Designing a nanobody against a Streptomyces KTSC domain

An asparagine in a loop marks this site on the target, a KTSC domain-containing protein from Streptomyces: all three binding loops (CDRs) of the starting nanobody meet it. Nearby lie a helical stretch with two consecutive glycines and a patch of aromatic residues on strands.

Target sequence: MAAVSSVDQATPDTSAAGGVLLHEQVRSSNVRSVGYSPEERVLEVAFHSGGVYRYDNVPADVHRALMRAPSKGGFLARSVKGRYSYRQVSG

Starting nanobody: EVQLVESGGGLVQPGGSLTLSCAASGFTFSSYDMAWYRQAPGKKRELVAYIDKGGSTYYMKSVKGRFTISRDNAKNSVYLQMNSLRAEDTAVYYCAAVRLEGSFDYWGQGTLVTVSS

In silico complex, binder last:
Amino acid sequence: MAAVSSVDQATPDTSAAGGVLLHEQVRSSNVRSVGYSPEERVLEVAFHSGGVYRYDNVPADVHRALMRAPSKGGFLARSVKGRYSYRQVSG
Amino acid sequence: EVQLVESGGGLVQPGGSLTLSCAASGFTFSSYDMAWYRQAPGKKRELVAYIDKGGSTYYMKSVKGRFTISRDNAKNSVYLQMNSLRAEDTAVYYCAAVRLEGSFDYWGQGTLVTVSS
């Protein structure tokens, strides 16, 4: 089965657009972990609910600011939600 | 069926205090983050204070130290204590129930706060 990767539970296909992003665990009531690809400018957020979302065209400085924010939920609400196109990739 | 009803707005002198309340119904309150936004005439709506479902808070820079957001899950309510009010705090204040997953938030109709001598 050459068309299916071993990591497809996080994404429904193995397209060159993303593949698997490495995640960093965070302390947050909402967010379990965050992944980022500076090459593709893709931010991926895994929520404790099980949902995983990818945001497109996210600058690296936004990712850095998210990781330093005292409230990941507050930062996402202020600076990410409604600013970047996104899709749910799991969950 | 979802309702967010703000109250507690009014006219107050600079340096004064107000407490805003927001009563929620029609959804599972304890599973949502809650926020207060405000909009002054001719300005964009801005996030004032945010409280997640675990109780962690976030404030805009200009209100930090003066405003306190809190929630009471037993009463399905969120509050904004506003102290040391300034003229620039004049705005319509909106309660919001925030979903970080997806696109929809629930919004109240707003309560007017006017800070004027």

Every structure and effect described here is a model's prediction, and none has been tested in the laboratory. Residues are numbered sequentially along each chain, not by an antibody scheme. All replacements are in the binder, and each step is made on, and compared with, the best design so far.

1. Problem: The binder's Tyr50, in CDR2, lies against the target helix at Gly73, Gly74 and Ala77. Does Y50H leave the target bound more firmly? Solution: No, less firmly, the model predicts. It finds no reliable placement for the variant. Glycines leave the helix backbone exposed, and a broad tyrosine ring probably covers it better than a smaller, more polar histidine.

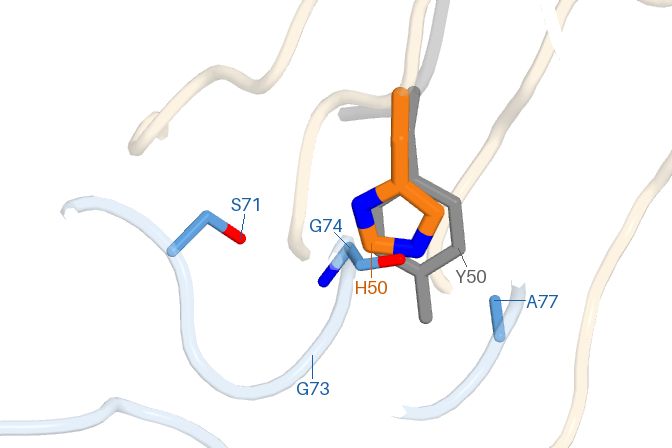
Y50H beside target Gly73, Gly74 and Ala77, with the old side chain gray, the new one orange and target residues blue. Only one of the repeated predictions is pictured each time, with dashes for its possible hydrogen bonds; the text goes by what most predictions agree on, which may be fewer bonds.

2. Problem: The binder's Tyr32, in CDR1, has no lasting contact with the target. Does Y32F bring about stronger binding? Solution: No; predicted binding roughly matches that of the starting design, which is kept. Phenylalanine makes no steady contact either, so the hydroxyl seems dispensable. Elsewhere, binder Ser103 loses its backbone hydrogen bond to target Tyr86.

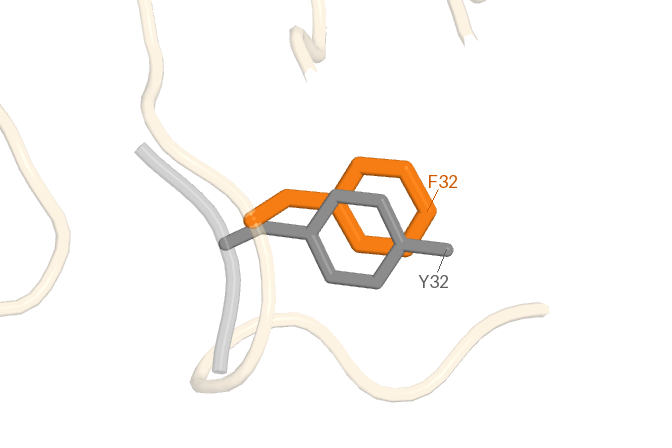
Y32F, with no target residue near enough to be drawn.

3. Problem: The binder's Leu100, in CDR3, nestles among target Asn30, Phe47, Gly73, Leu76 and Ala77. What is the binding consequence of L100H? Solution: Predicted binding is reduced. No dependable pose emerges, plausibly because a flat, polar ring fits this largely nonpolar hollow poorly.

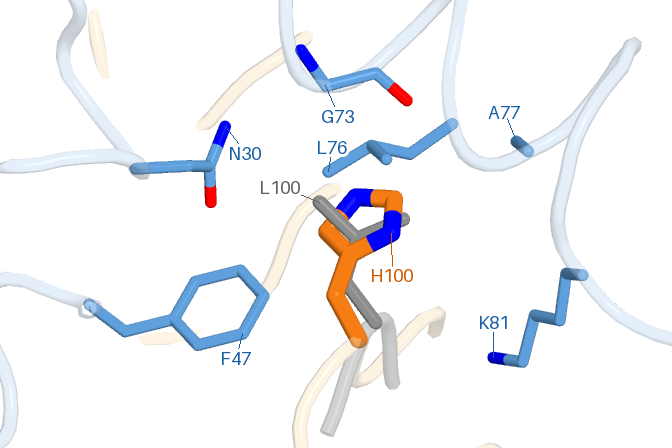
L100H among target Asn30, Phe47, Leu76 and Ala77.

4. Problem: The binder's Asp33 (CDR1) and Asp52 (CDR2) hydrogen-bond to target Asn30 and Ser29, respectively. Which direction does binding move with D33W/D52E? Solution: Downward, in the prediction. The complex becomes uncertain. Both side chains grow and may crowd the target loop, though neither can be blamed alone.

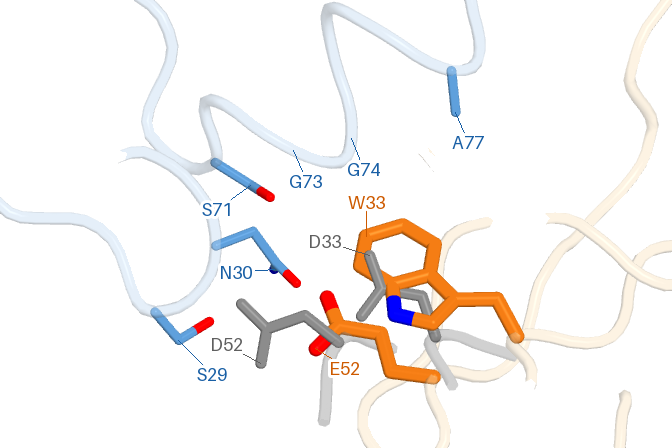
D33W/D52E near target Ser29, Asn30 and Ser71.

5. Problem: In CDR3, the backbone of Ser103 hydrogen-bonds to target Tyr86, while Phe104 grazes target Lys81. Is S103G/F104S expected to enhance or reduce affinity? Solution: It is expected to enhance it, and both replacements are carried forward. The Gly103 backbone now bonds to target Lys81, Ser104 makes no steady contact, and binder Leu100 leaves target Leu76. A more pliable, less bulky loop may settle better against the lysine, but the credit belongs to the pair.

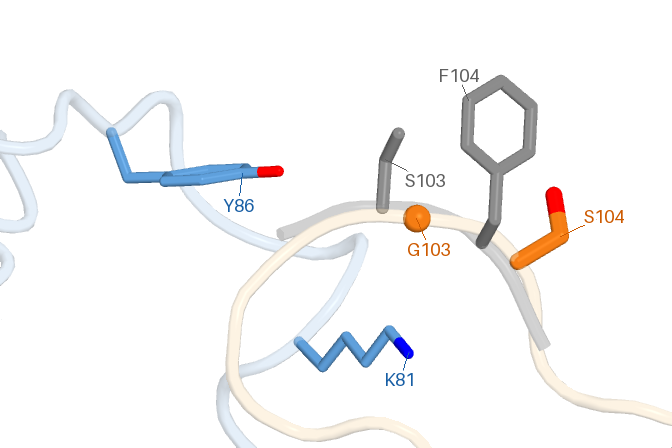
S103G/F104S with target Lys81 and Tyr86.

6. Problem: The binder's Asp33 hydrogen-bonds to target Asn30. Is the target held more firmly after D33S? Solution: No, the modelled hold is less firm. Serine keeps the bond, and binder Tyr50 gains one to the same asparagine, but binder Lys53 loses its own. The aspartate's negative charge may help to position that lysine.

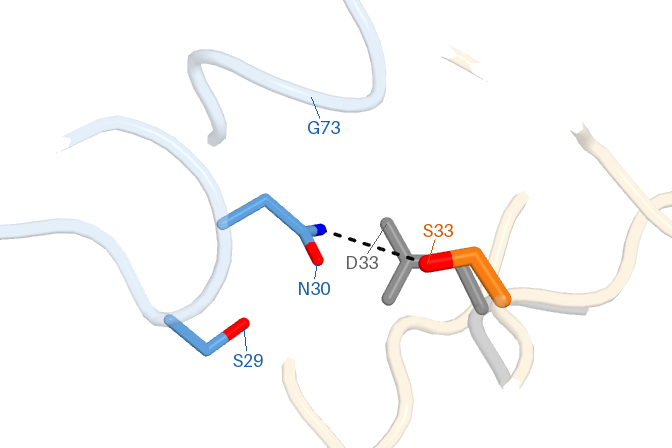
D33S with target Ser29, Asn30 and Gly73.

7. Problem: The binder's Val98, in CDR3, only brushes target Ala77. Does V98L bring about stronger binding? Solution: No, predicted binding weakens. Leucine touches the alanine just as lightly. Binder Tyr50 gains a hydrogen bond to target Asn30 and binder Tyr58 meets target Ser71, but binder Lys53 comes off target Ser29 and binder Gly103 loses its bond to target Lys81. The extra bulk seems to shift the surrounding loops.

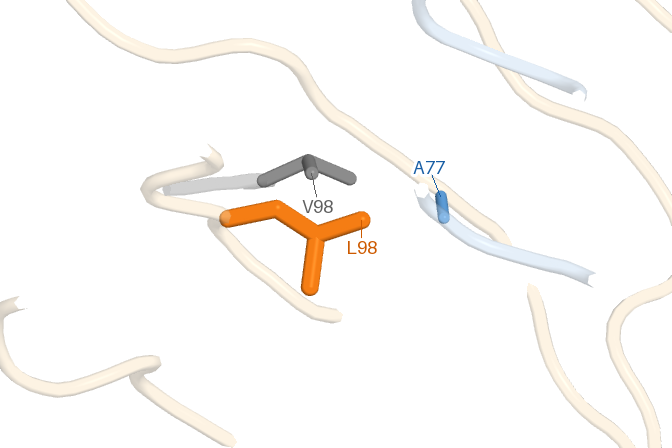
V98L beside target Ala77.

8. Problem: The binder's Lys53, in CDR2, rests on target Ser29 and hydrogen-bonds to Asn30, while its Leu100 sits against target Asn30, Phe47, Gly73 and Ala77. How would you summarise the effect of K53T/L100I? Solution: Predicted binding is greatly reduced. Without a trustworthy pose, contacts cannot divide the blame, though both new residues branch close to the backbone and may fit awkwardly.

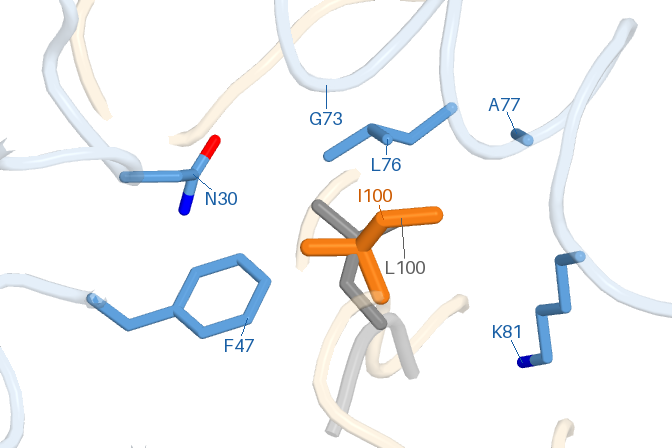
L100I, one of the pair, with target Asn30, Phe47, Gly73 and Ala77.

9. Problem: The binder's Tyr50 covers target Gly73, Gly74 and Ala77. Which way does binding move with Y50K? Solution: Sharply downward, the model predicts. The variant cannot be placed with confidence. As with histidine, the likely cost is losing a broad ring, and lysine would also bring a charge against an uncharged patch.

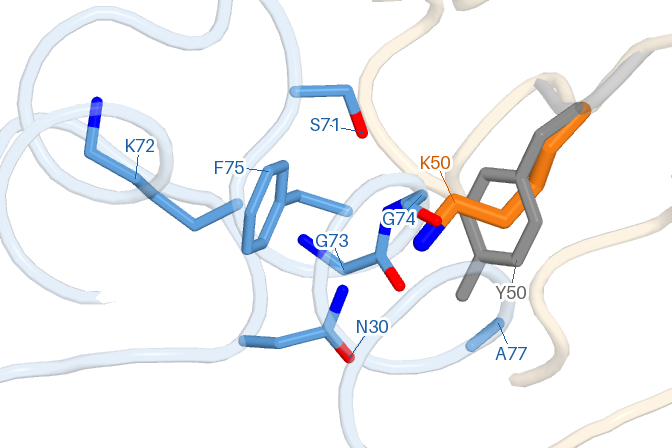
Y50K laid onto the earlier design's pose, near target Gly73, Gly74 and Ala77.

10. Problem: The binder's Leu100 contacts target Asn30, Phe47, Gly73 and Ala77. Is L100I alone expected to be affinity-enhancing or affinity-reducing? Solution: It is expected to be reducing. Isoleucine keeps those partners and adds target Leu76, so the contacts do not explain the loss; leucine's shape may simply fit better. The larger drop in step 8 suggests that K53T did harm there too.

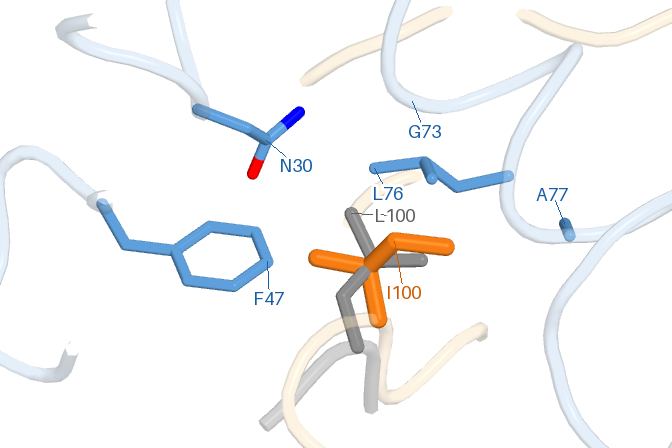
L100I among target Asn30, Phe47, Gly73, Leu76 and Ala77.

11. Problem: The binder's Lys53 leans on target Ser29 and bonds to Asn30. Does K53Y leave the target bound more firmly? Solution: No, less firmly, by prediction. The tyrosine hydrogen-bonds to the backbone of target Ser29, apparently a poor exchange for the lysine's link to the asparagine.

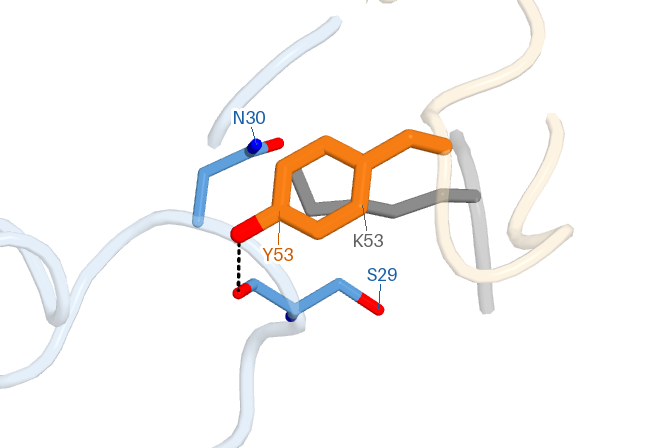
K53Y beside target Ser29 and Asn30.

12. Problem: The binder's Thr57 (CDR2) skims target Pro70 and Ser71, while its Glu101 (CDR3) lies against target Phe47 and Tyr53 and hydrogen-bonds to Ser49. Does T57S/E101W strengthen binding? Solution: No, computed binding weakens greatly. No convincing pose is found. Tryptophan is the likelier cause, since it replaces a well-connected residue, but this step does not isolate it.

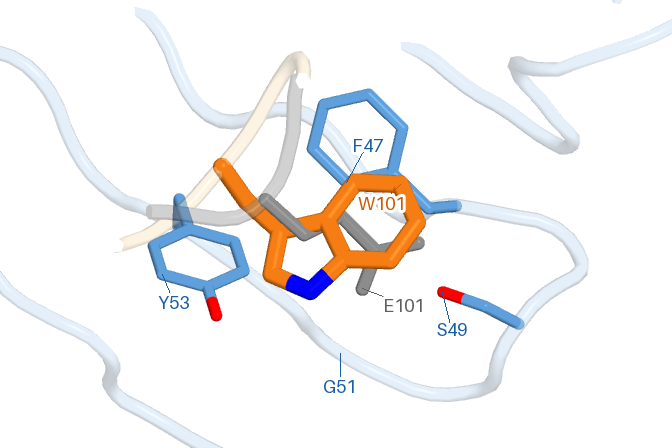
E101W, one of the pair, with target Phe47, Ser49 and Tyr53.

13. Problem: The binder's Lys53 engages target Ser29 and Asn30, and its Gly103 backbone bonds to target Lys81. What does K53Q/G103D mean for binding? Solution: Reduced binding is predicted. Gln53 only grazes the lysine's former partners and Asp103 just reaches target Tyr86, although binder Leu100 regains target Leu76. Hydrogen bonds vanish at both replaced positions, and either loss could matter.

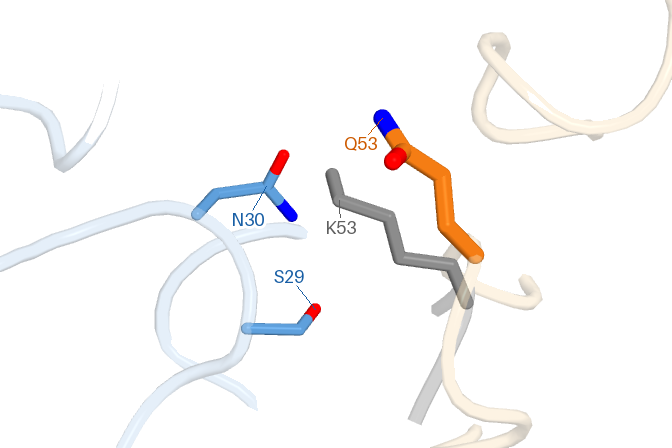
K53Q, one of the pair, with target Ser29 and Asn30.

14. Problem: The binder's Leu100 fills the hollow between target Asn30, Phe47 and the helix, and its Glu101 meets target Phe47, Ser49 and Tyr53. Which direction does binding take with L100K/E101Y? Solution: Steeply downward, as modelled. The pose is unresolved. A charge in the hollow and the loss of the neighbouring carboxylate may both contribute.

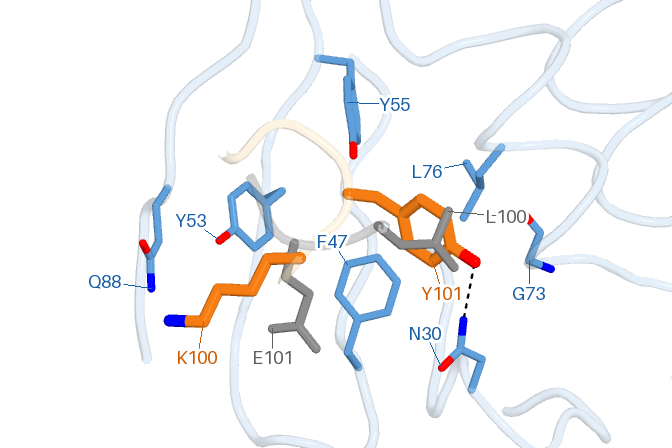
L100K/E101Y with target Asn30, Phe47, Tyr53 and Leu76.

15. Problem: The binder's Asp33 bonds to target Asn30, and its Glu101 to target Ser49 beside the aromatic patch. Is D33S/E101Y expected to raise or lower affinity? Solution: It is expected to lower it greatly. The model settles on no reliable complex. D33S alone cost less, which suggests that the tyrosine adds harm of its own.

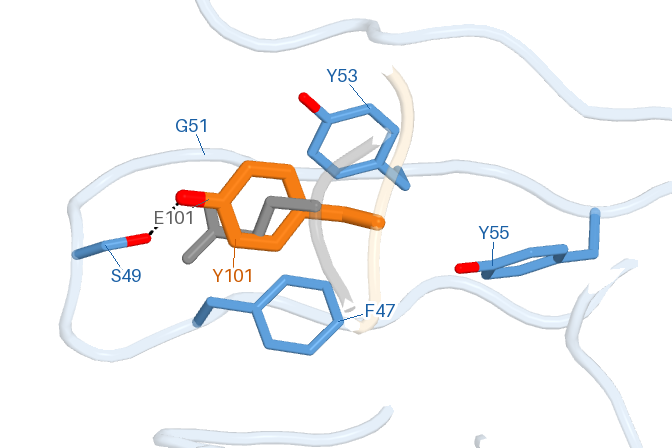
E101Y, one of the pair, with target Phe47, Ser49 and Tyr53.

16. Problem: The binder's Tyr58, in CDR2, rests against Arg78 of the target helix. Is the target bound more firmly with Y58L? Solution: Yes, more firmly, the model predicts, and Y58L is carried forward. Leucine touches target Gly74 as well as Arg78, and binder Asp52 gains a hydrogen bond to target Ser71. A more compact nonpolar side chain may let CDR2 sit closer.

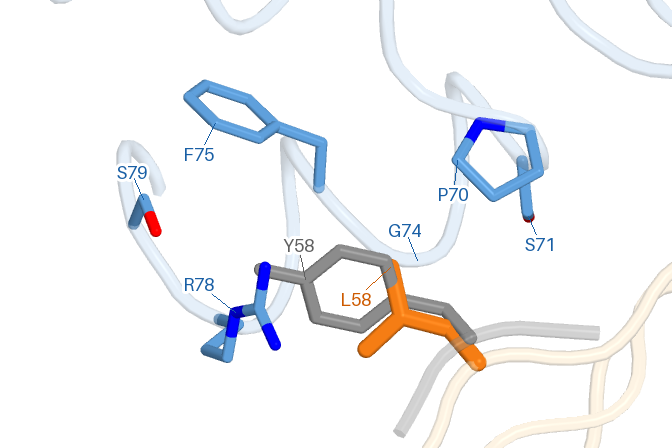
Y58L with target Ser71, Gly74, Phe75 and Arg78.

17. Problem: The binder's Glu101 lies on target Phe47 and Tyr53, bonds to Ser49, and now bonds through its backbone to that tyrosine. Does E101W alone bring about stronger binding? Solution: No, predicted binding weakens severely. Tryptophan presses against the same residues but makes neither hydrogen bond, and binder Gly103 loses its bond to target Lys81. Despite its rings, this patch appears to need a slender polar partner, which also fits the tyrosine variants.

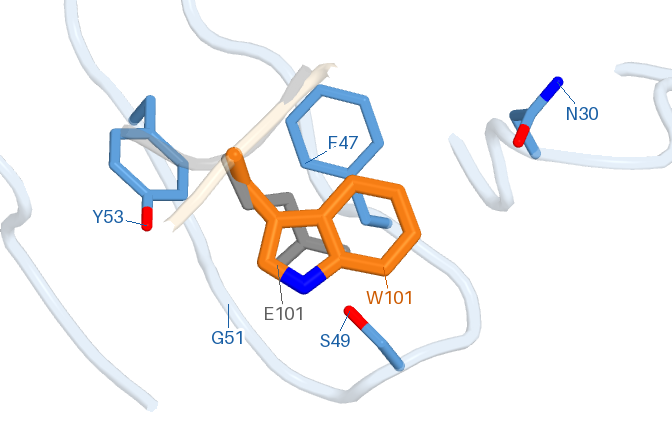
E101W with target Phe47, Ser49, Gly51 and Tyr53.

18. Problem: The binder's Lys53 still touches target Ser29 and bonds to Asn30. What is the binding consequence of K53I? Solution: Computed binding is reduced. Isoleucine scarcely reaches either residue, and binder Asp52 loses its bond to target Ser71. Taken together, the variants here suggest a need for lysine's long reach and charged, hydrogen-donating tip.

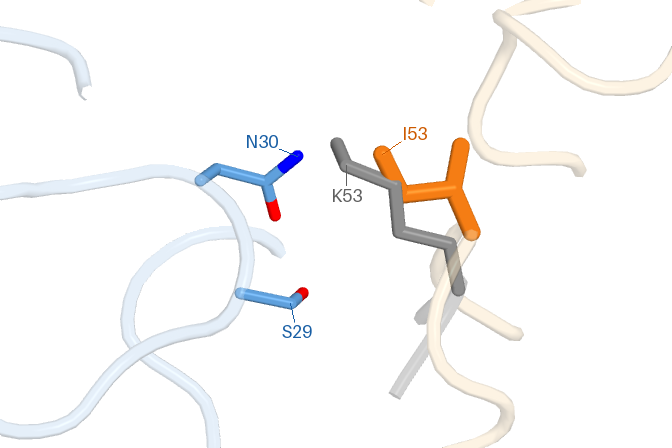
K53I beside target Ser29 and Asn30.

19. Problem: The binder's Ser56, in CDR2, lightly touches the target loop at Pro70 and Ser71. Which direction does binding move with S56D? Solution: Upward, in the prediction, and S56D is kept. Aspartate settles against target Ser71, the backbone of binder Gly54 gains a hydrogen bond to target Ser29, and binder Glu101 gains one to target Tyr53. Fuller contact at this edge may seat the whole nanobody better.

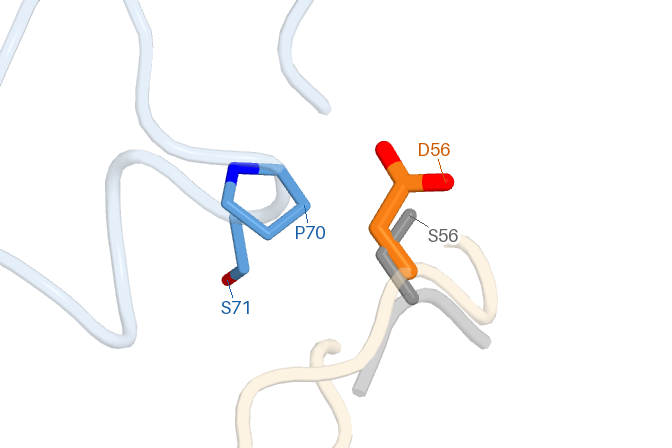
S56D beside target Pro70 and Ser71.

The best design overall carries S56D/Y58L/S103G/F104S. It is predicted to bind far better than the start, and its interface is modelled with confidence.

Final sequence: EVQLVESGGGLVQPGGSLTLSCAASGFTFSSYDMAWYRQAPGKKRELVAYIDKGGDTLYMKSVKGRFTISRDNAKNSVYLQMNSLRAEDTAVYYCAAVRLEGGSDYWGQGTLVTVSS

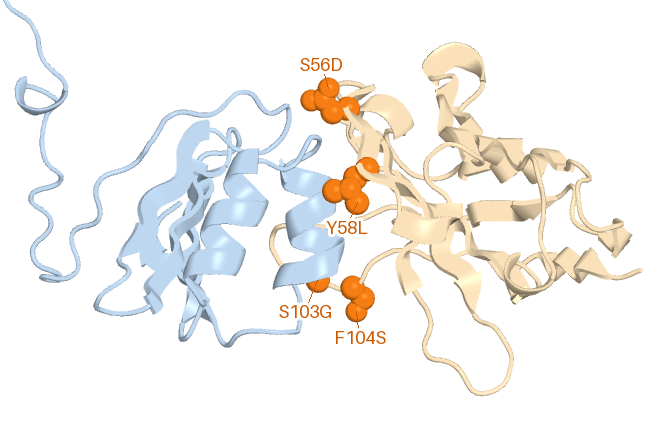
The final complex, with the target pale blue, the binder pale orange and side chains that differ from the start as orange spheres.

The predictions favor a binder that matches each part of this site with its own chemistry. Against the target helix, they favor a broad ring at binder Tyr50, covering target Gly73, Gly74 and Ala77, and a compact nonpolar Leu58, meeting target Gly74, Phe75 and Arg78. Around target Ser29, Asn30 and Ser71, they favor a polar network of binder Asp33, Asp52, Lys53 and the Gly54 backbone, with Asp56 at its edge.

In CDR3, they favor leucine at 100 for the hollow beside target Phe47, and glutamate at 101 for hydrogen bonds to target Ser49 and Tyr53. The small binder pair Gly103 and Ser104 suits the region near target Lys81, which is held by the backbones of binder Arg99 and Gly103 and a salt bridge from Asp105.

The predictions disfavor histidine or lysine at binder positions 50 and 100, large aromatics at 101, serine at 33 and giving up the lysine at 53. Even the conservative V98L and L100I lower predicted binding, so shape appears to matter here alongside chemical class.